# Fitting a nanobody to a kinesin light chain

The surface covered by this nanobody was a largely helical face of a kinesin light chain from the leotiomyceta fungi, where methionines, alanines and a tryptophan lay among several glutamates. The structures and binding effects described here all came from computation, and none was measured.

Target sequence: MANLASTYRSQGQWEKAEQLLMQVMETSKIKLGEDHPGTLTIMANLAFTWKSSGQYAAALELLKVSLAKQKQVLGLDHPDVSSHLQTLQQWETEELGTNR

Starting nanobody: QVQLVESGGGLVQAGGTLKLSCAASGSISSLYPMAWYRQAPGKQRELVASITQRGRTNYADSVKGRFTISKDNAENTLYLRMNSLKPEDTAVYYCKAHRLSSGSVSPYWGQGTQVTVSS

Predicted complex (target, then binder):
């Protein structure tokens, strides 16, 4: 499921990637929990998909939520936390420059 | 079953204003963004505007400053106010929302409302 969504995203098939990730995320919330590392990874991937498809505000909101939980669950030194923090900073910089 | 019904389209002169509405009958989730898309003849469907759970908006560059998306959370109704319309805005406008039920999420599209802008 996650590999298929990543493939759709890399091919620019944003609607297919979005639909798959949303379904996987909702299933993961029920089976593993909202704070499970796997669920948080799916949330981040959905945020990336939204960013790429032009839903910038939704992407920012979701990545912020995922990152806040990832910090608590994985710790501040985890590579994914560092990577997503850098990504969030990049997106916020882009928003300020394009929000006219 | 969820149904999304768009209304408010029609024929308008360039420079004019229209307000589109999208009313949901049935249960839709407010946890996912709602959006307006449009499809002009011979073109791919494109995102026009979206609004998040928290009310933050996003617009395609071609409509920024002219269109305003909004929603009524209590009524699950999505709006698009279109000012300074141009012939290039001519398209069928679709609203998109999602339903969350028993851990399953499904996208829903309306049937569309035609907007025609004459020069």
């Amino acid at each position: 499921m996650a590999n298929l969504a990543s493939t759709y995203r890399s091919q620019g098939q944003w609607e297919k990637a979005e639909q798959l990730l949303m379904q996987v995320m909702e299933t993961s919330k029920i089976k593993l929990g909202e704070d499970h590392p796997g669920t948080l990874t799916i949330m981040a991937n959905l945020a990336f998909t939204w960013k790429s498809s032009g839903q910038y505000a939704a992407a920012l909101e979701l990545l912020k939520v995922s990152l806040a939980k990832q910090k608590q669950v994985l710790g501040l030194d985890h590579p994914d936390v560092s990577s997503h923090l850098q990504t969030l900073q990049q997106w916020e910089t882009e928003e300020l420059g394009t929000n006219r | 079953q969820v149904q999304l019904v768009e209304s408010g389209g029609g024929l308008v002169q360039a420079g004019g204003t229209l307000k589109l509405s999208c009313a949901a009958s049935g249960s839709i989730s407010s946890l996912y963004p709602m959006a307006w898309y449009r499809q002009a003849p011979g073109k791919q469907r494109e995102l026009v505007a979206s609004i998040t759970q928290r009310g933050r908006t996003n617009y395609a560059d071609s409509v920024k400053g002219r269109f305003t998306i909004s929603k009524d959370n209590a009524e699950n109704t999505l709006y698009l106010r279109m000012n300074s319309l141009k012939p290039e805005d001519t398209a069928v406008y679709y609203c998109k929302a999602h339903r969350l039920s028993s851990g399953s999420v499904s996208p829903y599209w309306g049937q569309g409302t035609q907007v025609t802008v004459s020069s």

Residues are numbered sequentially along each chain, without an antibody numbering scheme. At the start, the binder's CDR1 lay against target Met22, Met25, Glu26, Trp50 and Ala58. CDR2 covered the stretch from Gly54 to Glu61, and CDR3 followed the helix bearing Gln19, Met22 and Gln23. Salt bridges joined binder Arg45, Lys96 and Arg56 to target Glu15, Glu18 and Glu95, respectively. Each candidate was made from the best design so far, called the template, and compared with it.

## 1. Arg54→His

Binder Arg54, in CDR2, rested against target Glu61. Following its mutation to histidine, the target was predicted to be bound better, and this candidate became the template. His54 still lay against Glu61, and the backbone of binder Val105 gained a hydrogen bond to target Gln19. Arginine had formed no salt bridge here, so a more compact side chain may have offered similar contact with less flexibility to lose.

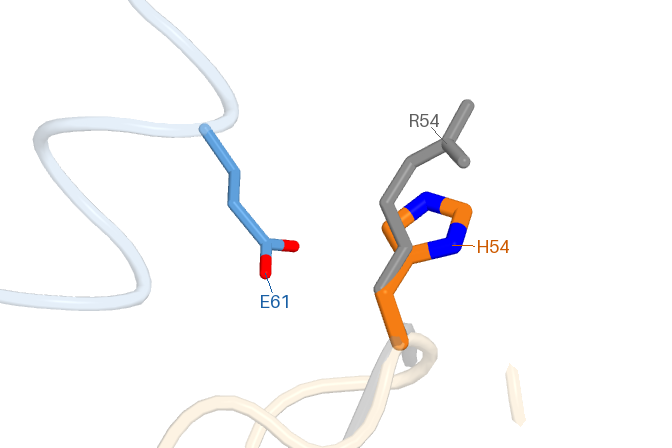
Arg54→His beside target Glu61, with the old side chain in gray, the new one in orange and target residues in blue. Each close-up shows one of several predicted models, with close polar atoms joined by dashes; the discussion ignores those that don't recur across predictions.

## 2. Ser104→Thr

In CDR3, binder Ser104 only grazed target Gln23. The predicted outcome of Ser104→Thr was no real change in binding, and the template stayed. Threonine brushed Gln23 just as lightly, so its extra methyl group apparently found little to do.

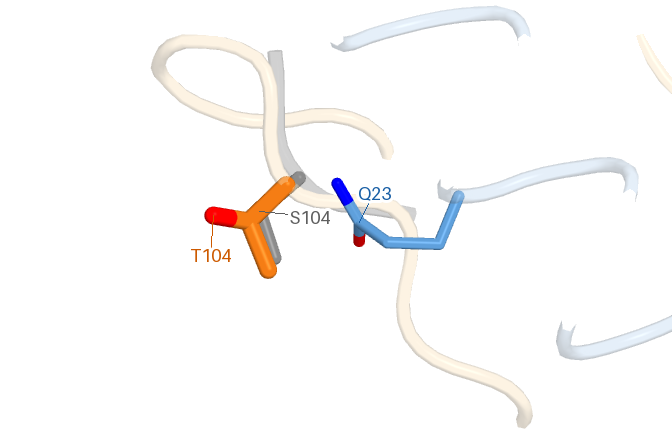
Ser104→Thr near target Gln23.

## 3. Asn58→Leu

Binder Asn58, in CDR2, hydrogen-bonded to the backbone of target Gly54 and leaned on Gln55. Given leucine here, the model expected greatly diminished binding, and the mutation was dropped. The candidate could not be placed on the target with confidence. Leucine's side chain cannot form hydrogen bonds, which probably made it a poor partner for exposed backbone.

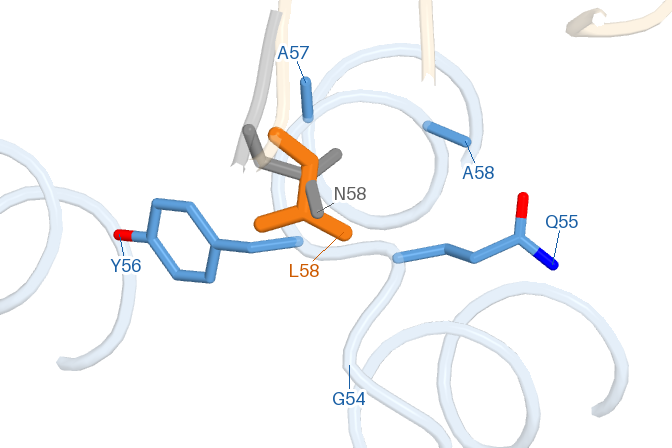
Asn58→Leu, laid onto the template's pose, with target Gly54 through Ala58.

## 4. Pro33→Ala, Asn58→Asp and His98→Tyr

Binder Pro33 in CDR1 touched target Trp50, Asn58 bonded to the target's Gly54 backbone, and His98 in CDR3 lay on target Met22. As far as predicted binding went, the three mutations together were highly beneficial, and all entered the template.

Ala33 made no lasting contact. Asp58 packed against target Gln55 and Tyr56, hydrogen-bonded to the backbone of Tyr56 and Ala57, and formed a salt bridge with target Arg100. Tyr98 hydrogen-bonded to target Glu18 and Gln55 while packing against Glu18, Met22 and Trp50. The pose also shifted, taking binder Tyr32 from target Met22, Met25 and Glu26 over to Ala58 and Glu61. Both the carboxylate and the larger ring plausibly helped, but no single mutation could be credited.

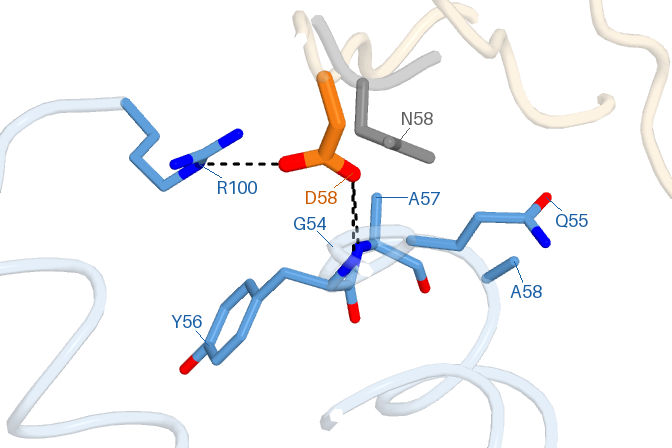
Asn58→Asp with target Gly54 through Ala58 and Arg100.

## 5. Gly103→Phe

Binder Gly103, in CDR3, now skimmed target Met25, Lys29, Glu34, Thr39 and Met43. The Gly103→Phe variant lost predicted affinity and was set aside. The ring reached target Glu34, Met43 and Lys69, but neighboring binder Ser102 lost its packing against Glu34. Bulk at this point may have disturbed the loop's fit.

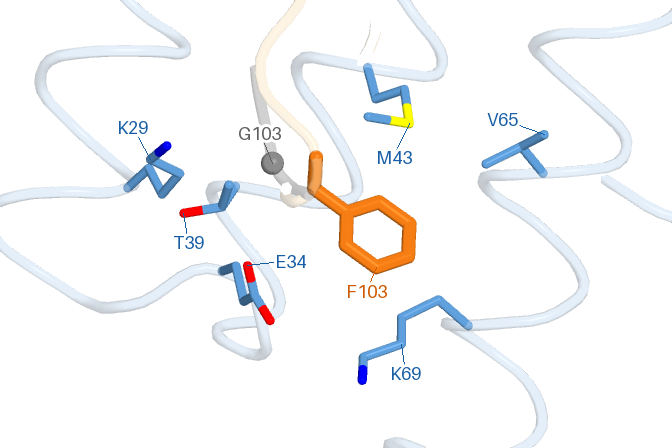
Gly103→Phe among target Lys29, Glu34, Thr39, Met43, Val65 and Lys69.

## 6. Ser104→Arg

In the shifted pose, binder Ser104 hydrogen-bonded to target Glu26. Here is what arginine did to this binder: it lowered predicted affinity, so the template stayed. Arg104 formed a salt bridge with Glu26 but also brought its positive charge close to target Lys29, and binder Ser102 again lost its packing against Glu34. Repulsion and added bulk may have outweighed the new ion pair.

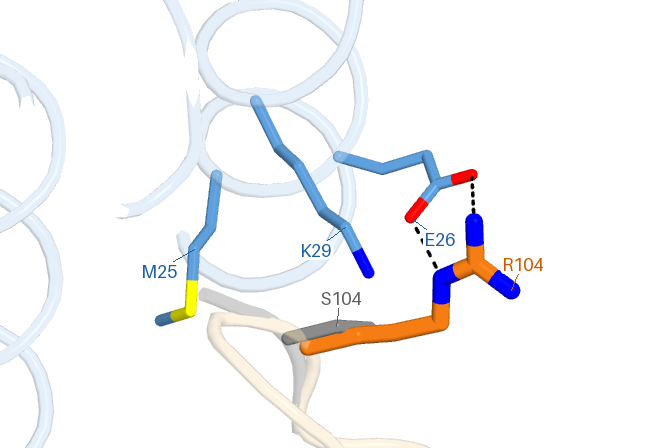
Ser104→Arg near target Met25, Glu26 and Lys29.

## 7. Ser104→Ala

Alanine removed the hydroxyl through which binder Ser104 bonded to target Glu26. Following this mutation, the target was predicted to be bound about as well as by the template, which was retained. Ala104 only brushed target Met25, Glu26 and Lys29, while binder His54 gained a hydrogen bond to target Glu61. The serine's bond therefore seemed dispensable.

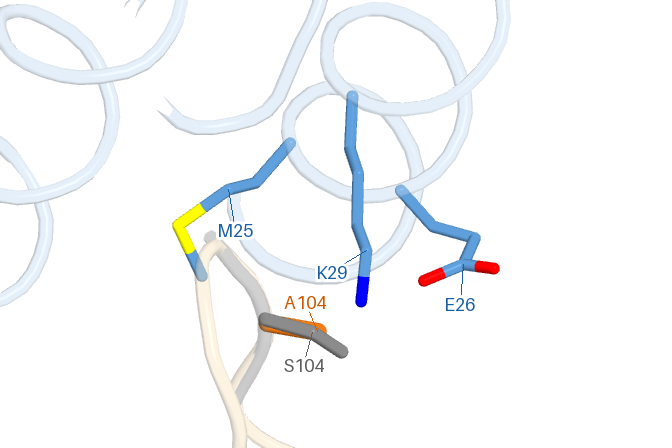
Ser104→Ala near target Met25, Glu26 and Lys29.

## 8. Gly103→Ile

Binder Gly103, lying lightly over the patch around target Glu34 and Met43, was given a branched side chain. The predicted outcome of Gly103→Ile was a loss of binding, and glycine stayed. Isoleucine packed against target Lys29, Glu34, Thr39, Met43 and Lys69. Binder Ser102 and Ser104 gained hydrogen bonds, but Ser102 lost its backbone bond to Lys29 and its packing on Glu34, and binder Val105 left target Met25. As with phenylalanine, the loop seemed to need glycine's small size or backbone freedom more than extra contact.

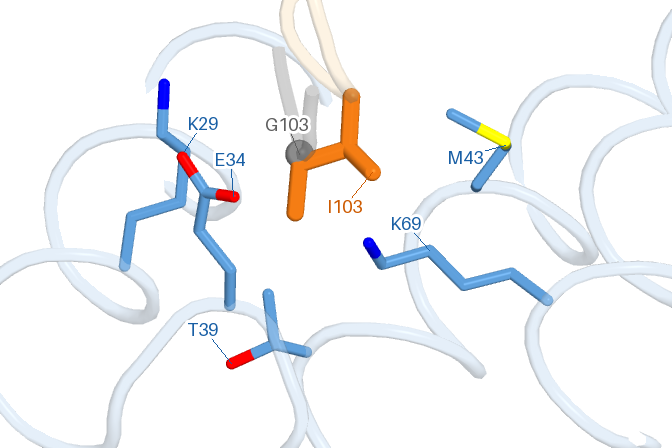
Gly103→Ile among target Lys29, Glu34, Thr39, Met43 and Lys69.

## 9. Asp58→Ser

Binder Asp58 engaged target Gln55, Tyr56, Ala57 and Arg100. Given serine in its place, the model expected diminished binding, and the mutation was not kept. Ser58 preserved the hydrogen bonds to the Tyr56 and Ala57 backbone but lost both the packing and the salt bridge. Those backbone bonds alone were apparently not the whole of aspartate's contribution.

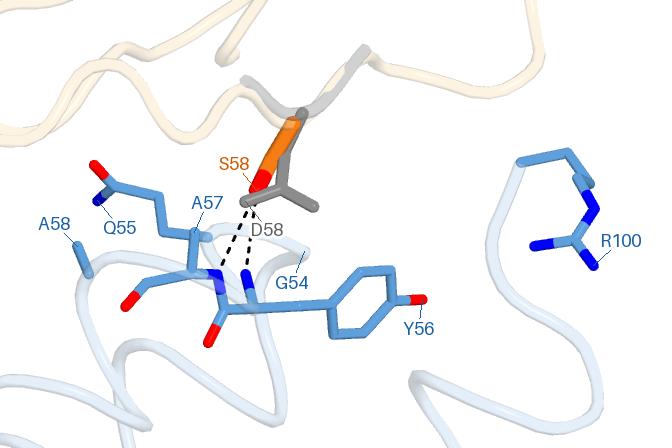
Asp58→Ser with target Gly54 through Ala58 and Arg100.

## 10. Ser104→Trp

Binder Ser104, the partner of target Glu26, was exchanged for the largest side chain. As far as predicted binding went, this was strongly detrimental, and the template stayed. No reliable pose emerged, so new contacts could not be read. With alanine and threonine tolerated and arginine disfavored, limited room was a plausible explanation.

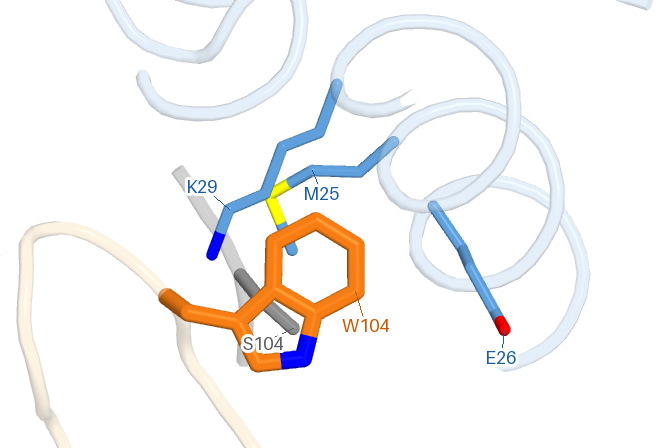
Ser104→Trp near target Met25, Glu26 and Lys29.

## 11. Gln53→Arg

Binder Gln53, in CDR2, made only glancing contact with target Glu61. The Gln53→Arg variant kept roughly the same predicted affinity and was not adopted. Arginine found no stable partner on the target, suggesting that a nearby glutamate was not enough to secure a salt bridge.

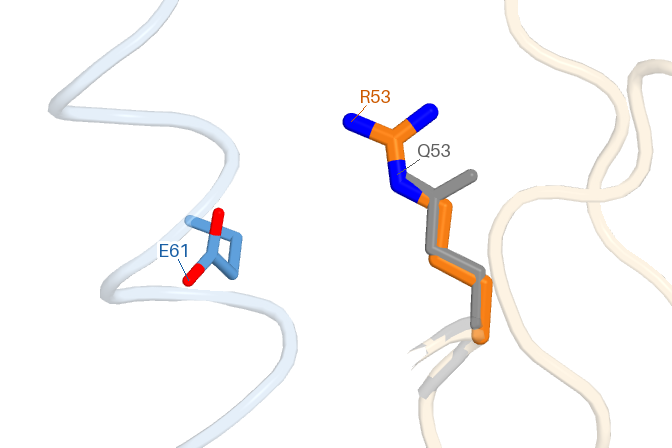
Gln53→Arg near target Glu61.

## 12. Thr57→Met

Binder Thr57, also in CDR2, had no persistent contact with the target. Methionine here left predicted affinity essentially unchanged, and the template stayed. Met57 did not engage the target either, so the position probably lay outside the working interface.

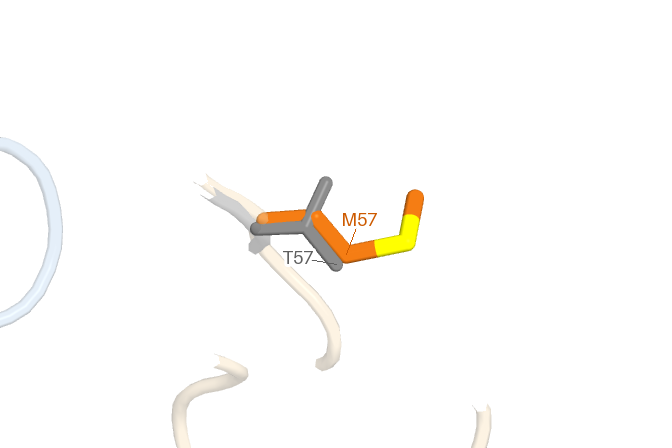
Thr57→Met, with no target residue close enough to be drawn.

## 13. Tyr32→Met, Asp58→Asn and Pro107→Leu

Binder Tyr32, in CDR1, packed against target Trp50, Ala58, Glu61 and Leu62 and hydrogen-bonded to the backbone of Ala58 and Leu62. Asp58 paired with target Arg100, and Pro107 in CDR3 touched target Met22. Following all three mutations, the target was predicted to be bound far worse, and none was kept.

Met32 retained only Ala58 and Glu61, and Asn58 bonded only to the target's Gly54 backbone. Leu107 reached target Glu18, Met22 and Trp50, but binder Tyr98 lost its hydrogen bond to Glu18. The missing ring, the missing charge or crowding near Tyr98 could each have contributed.

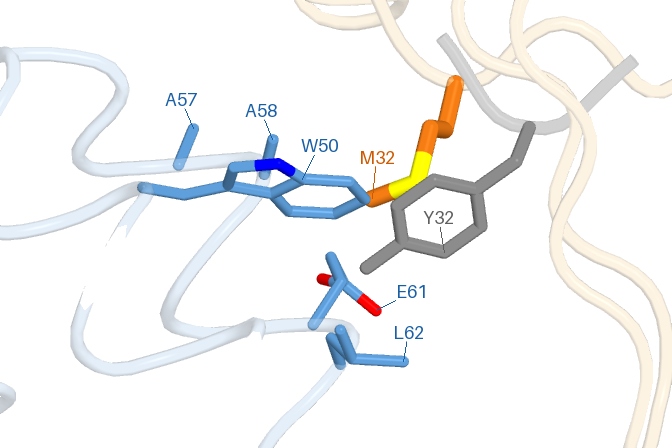
Tyr32→Met with target Trp50, Ala57, Ala58, Glu61 and Leu62.

## 14. Asp58→Glu

This mutation lengthened binder Asp58, the partner of target Arg100 and the Tyr56 and Ala57 backbone, by one methylene group. The predicted outcome was a large loss of binding, so aspartate stayed. Glu58 kept the backbone bonds and packed against target Gln55, Tyr56 and Ala57, yet formed no salt bridge. Binder Ser50 also lost contact with target Gln55, and Ser102 with Glu34. The site seemed to require a particular reach as well as a negative charge.

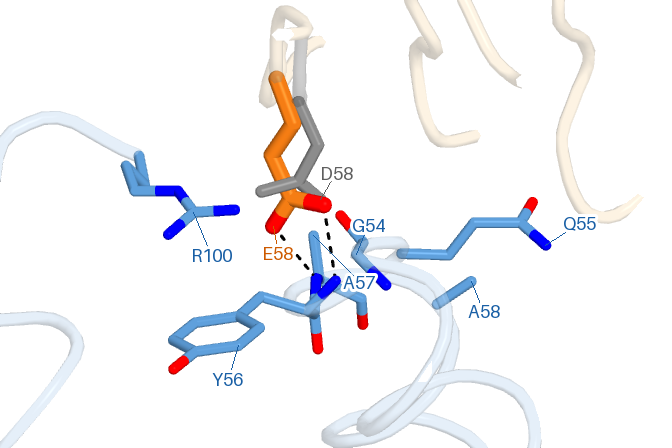
Asp58→Glu with target Gly54 through Ala58 and Arg100.

## 15. Tyr32→Phe

Binder Tyr32 lay against target Trp50, Ala58, Glu61 and Leu62, with hydrogen bonds to the backbone there. Given phenylalanine, the model expected improved binding, and this candidate became the template. Phe32 kept the packing on Trp50, Glu61 and Leu62 without those bonds. Binder Leu100 gained contact with target Val65, while Ser104 lost its bond to Glu26. In this partly hydrophobic site, the hydroxyl's bonds may not have repaid the cost of stripping away its water.

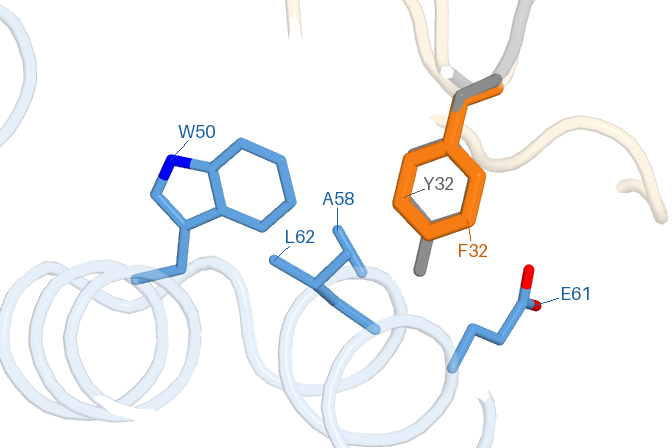
Tyr32→Phe with target Trp50, Ala58, Glu61 and Leu62.

## 16. Asp58→Ser, Leu100→Ile and Pro107→Ser

Binder Asp58 was still paired with target Arg100, while in CDR3 the binder's Leu100 touched target Val65 and Pro107 touched Met22. As far as predicted binding went, the three mutations were detrimental, and the template stayed. Ile100 and Ser107 kept their predecessors' contacts, whereas Ser58 again made only the backbone bonds. Asp58→Ser had been unfavorable on its own, making it the likeliest cause, though the other two were not tested separately.

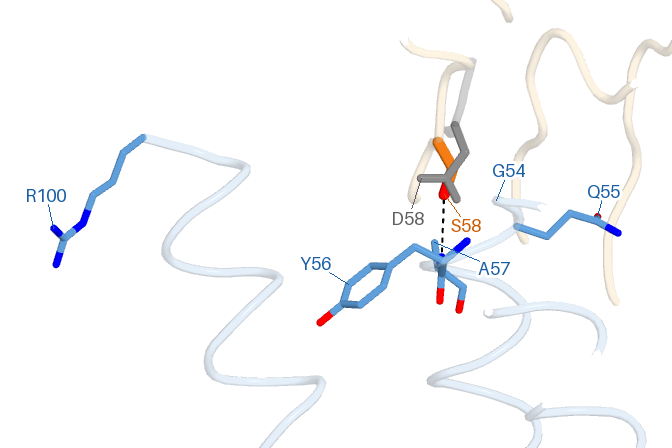
Asp58→Ser with target Gly54 through Ala57 and Arg100.

## What the predictions favored

The best design was candidate 15, which carried Tyr32→Phe, Pro33→Ala, Arg54→His, Asn58→Asp and His98→Tyr. It had a confidently modelled interface and was predicted to bind far better than the starting nanobody.

Final nanobody: QVQLVESGGGLVQAGGTLKLSCAASGSISSLFAMAWYRQAPGKQRELVASITQHGRTDYADSVKGRFTISKDNAENTLYLRMNSLKPEDTAVYYCKAYRLSSGSVSPYWGQGTQVTVSS

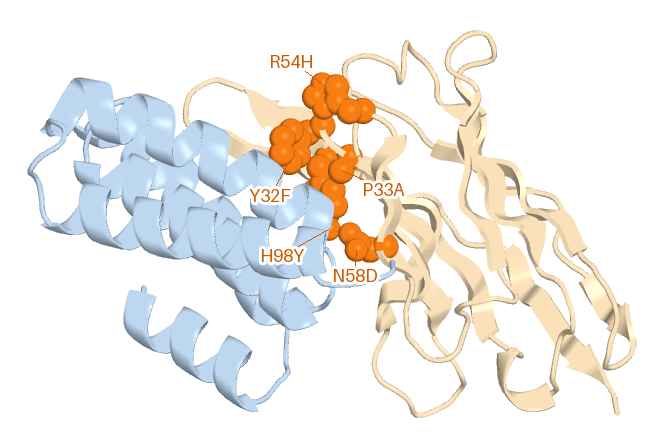
The final complex, with the target in pale blue, the binder in pale orange and side chains that differ from the start as orange spheres.

The predictions favored hydrophobic cover for target Met22, Trp50 and Leu62. Binder Phe32 and Tyr98 supplied aromatic rings, with Tyr98 also hydrogen-bonding to target Glu18 and Gln55, and binder Val105, Pro107 and Leu100 extended the packing. Around this core, binder Arg45, Lys96 and Arg56 paired with target Glu15, Glu18 and Glu95, although they were never varied.

The clearest preference was for aspartate at binder position 58, where a short acidic side chain met both the target's backbone and its Arg100. Histidine was preferred to arginine at binder position 54, while the mutations at 53 and 57 made little difference. The changes to avoid were a longer acid or a neutral residue at 58, bulk in place of Gly103, and large side chains at 104, even when they offered additional contacts.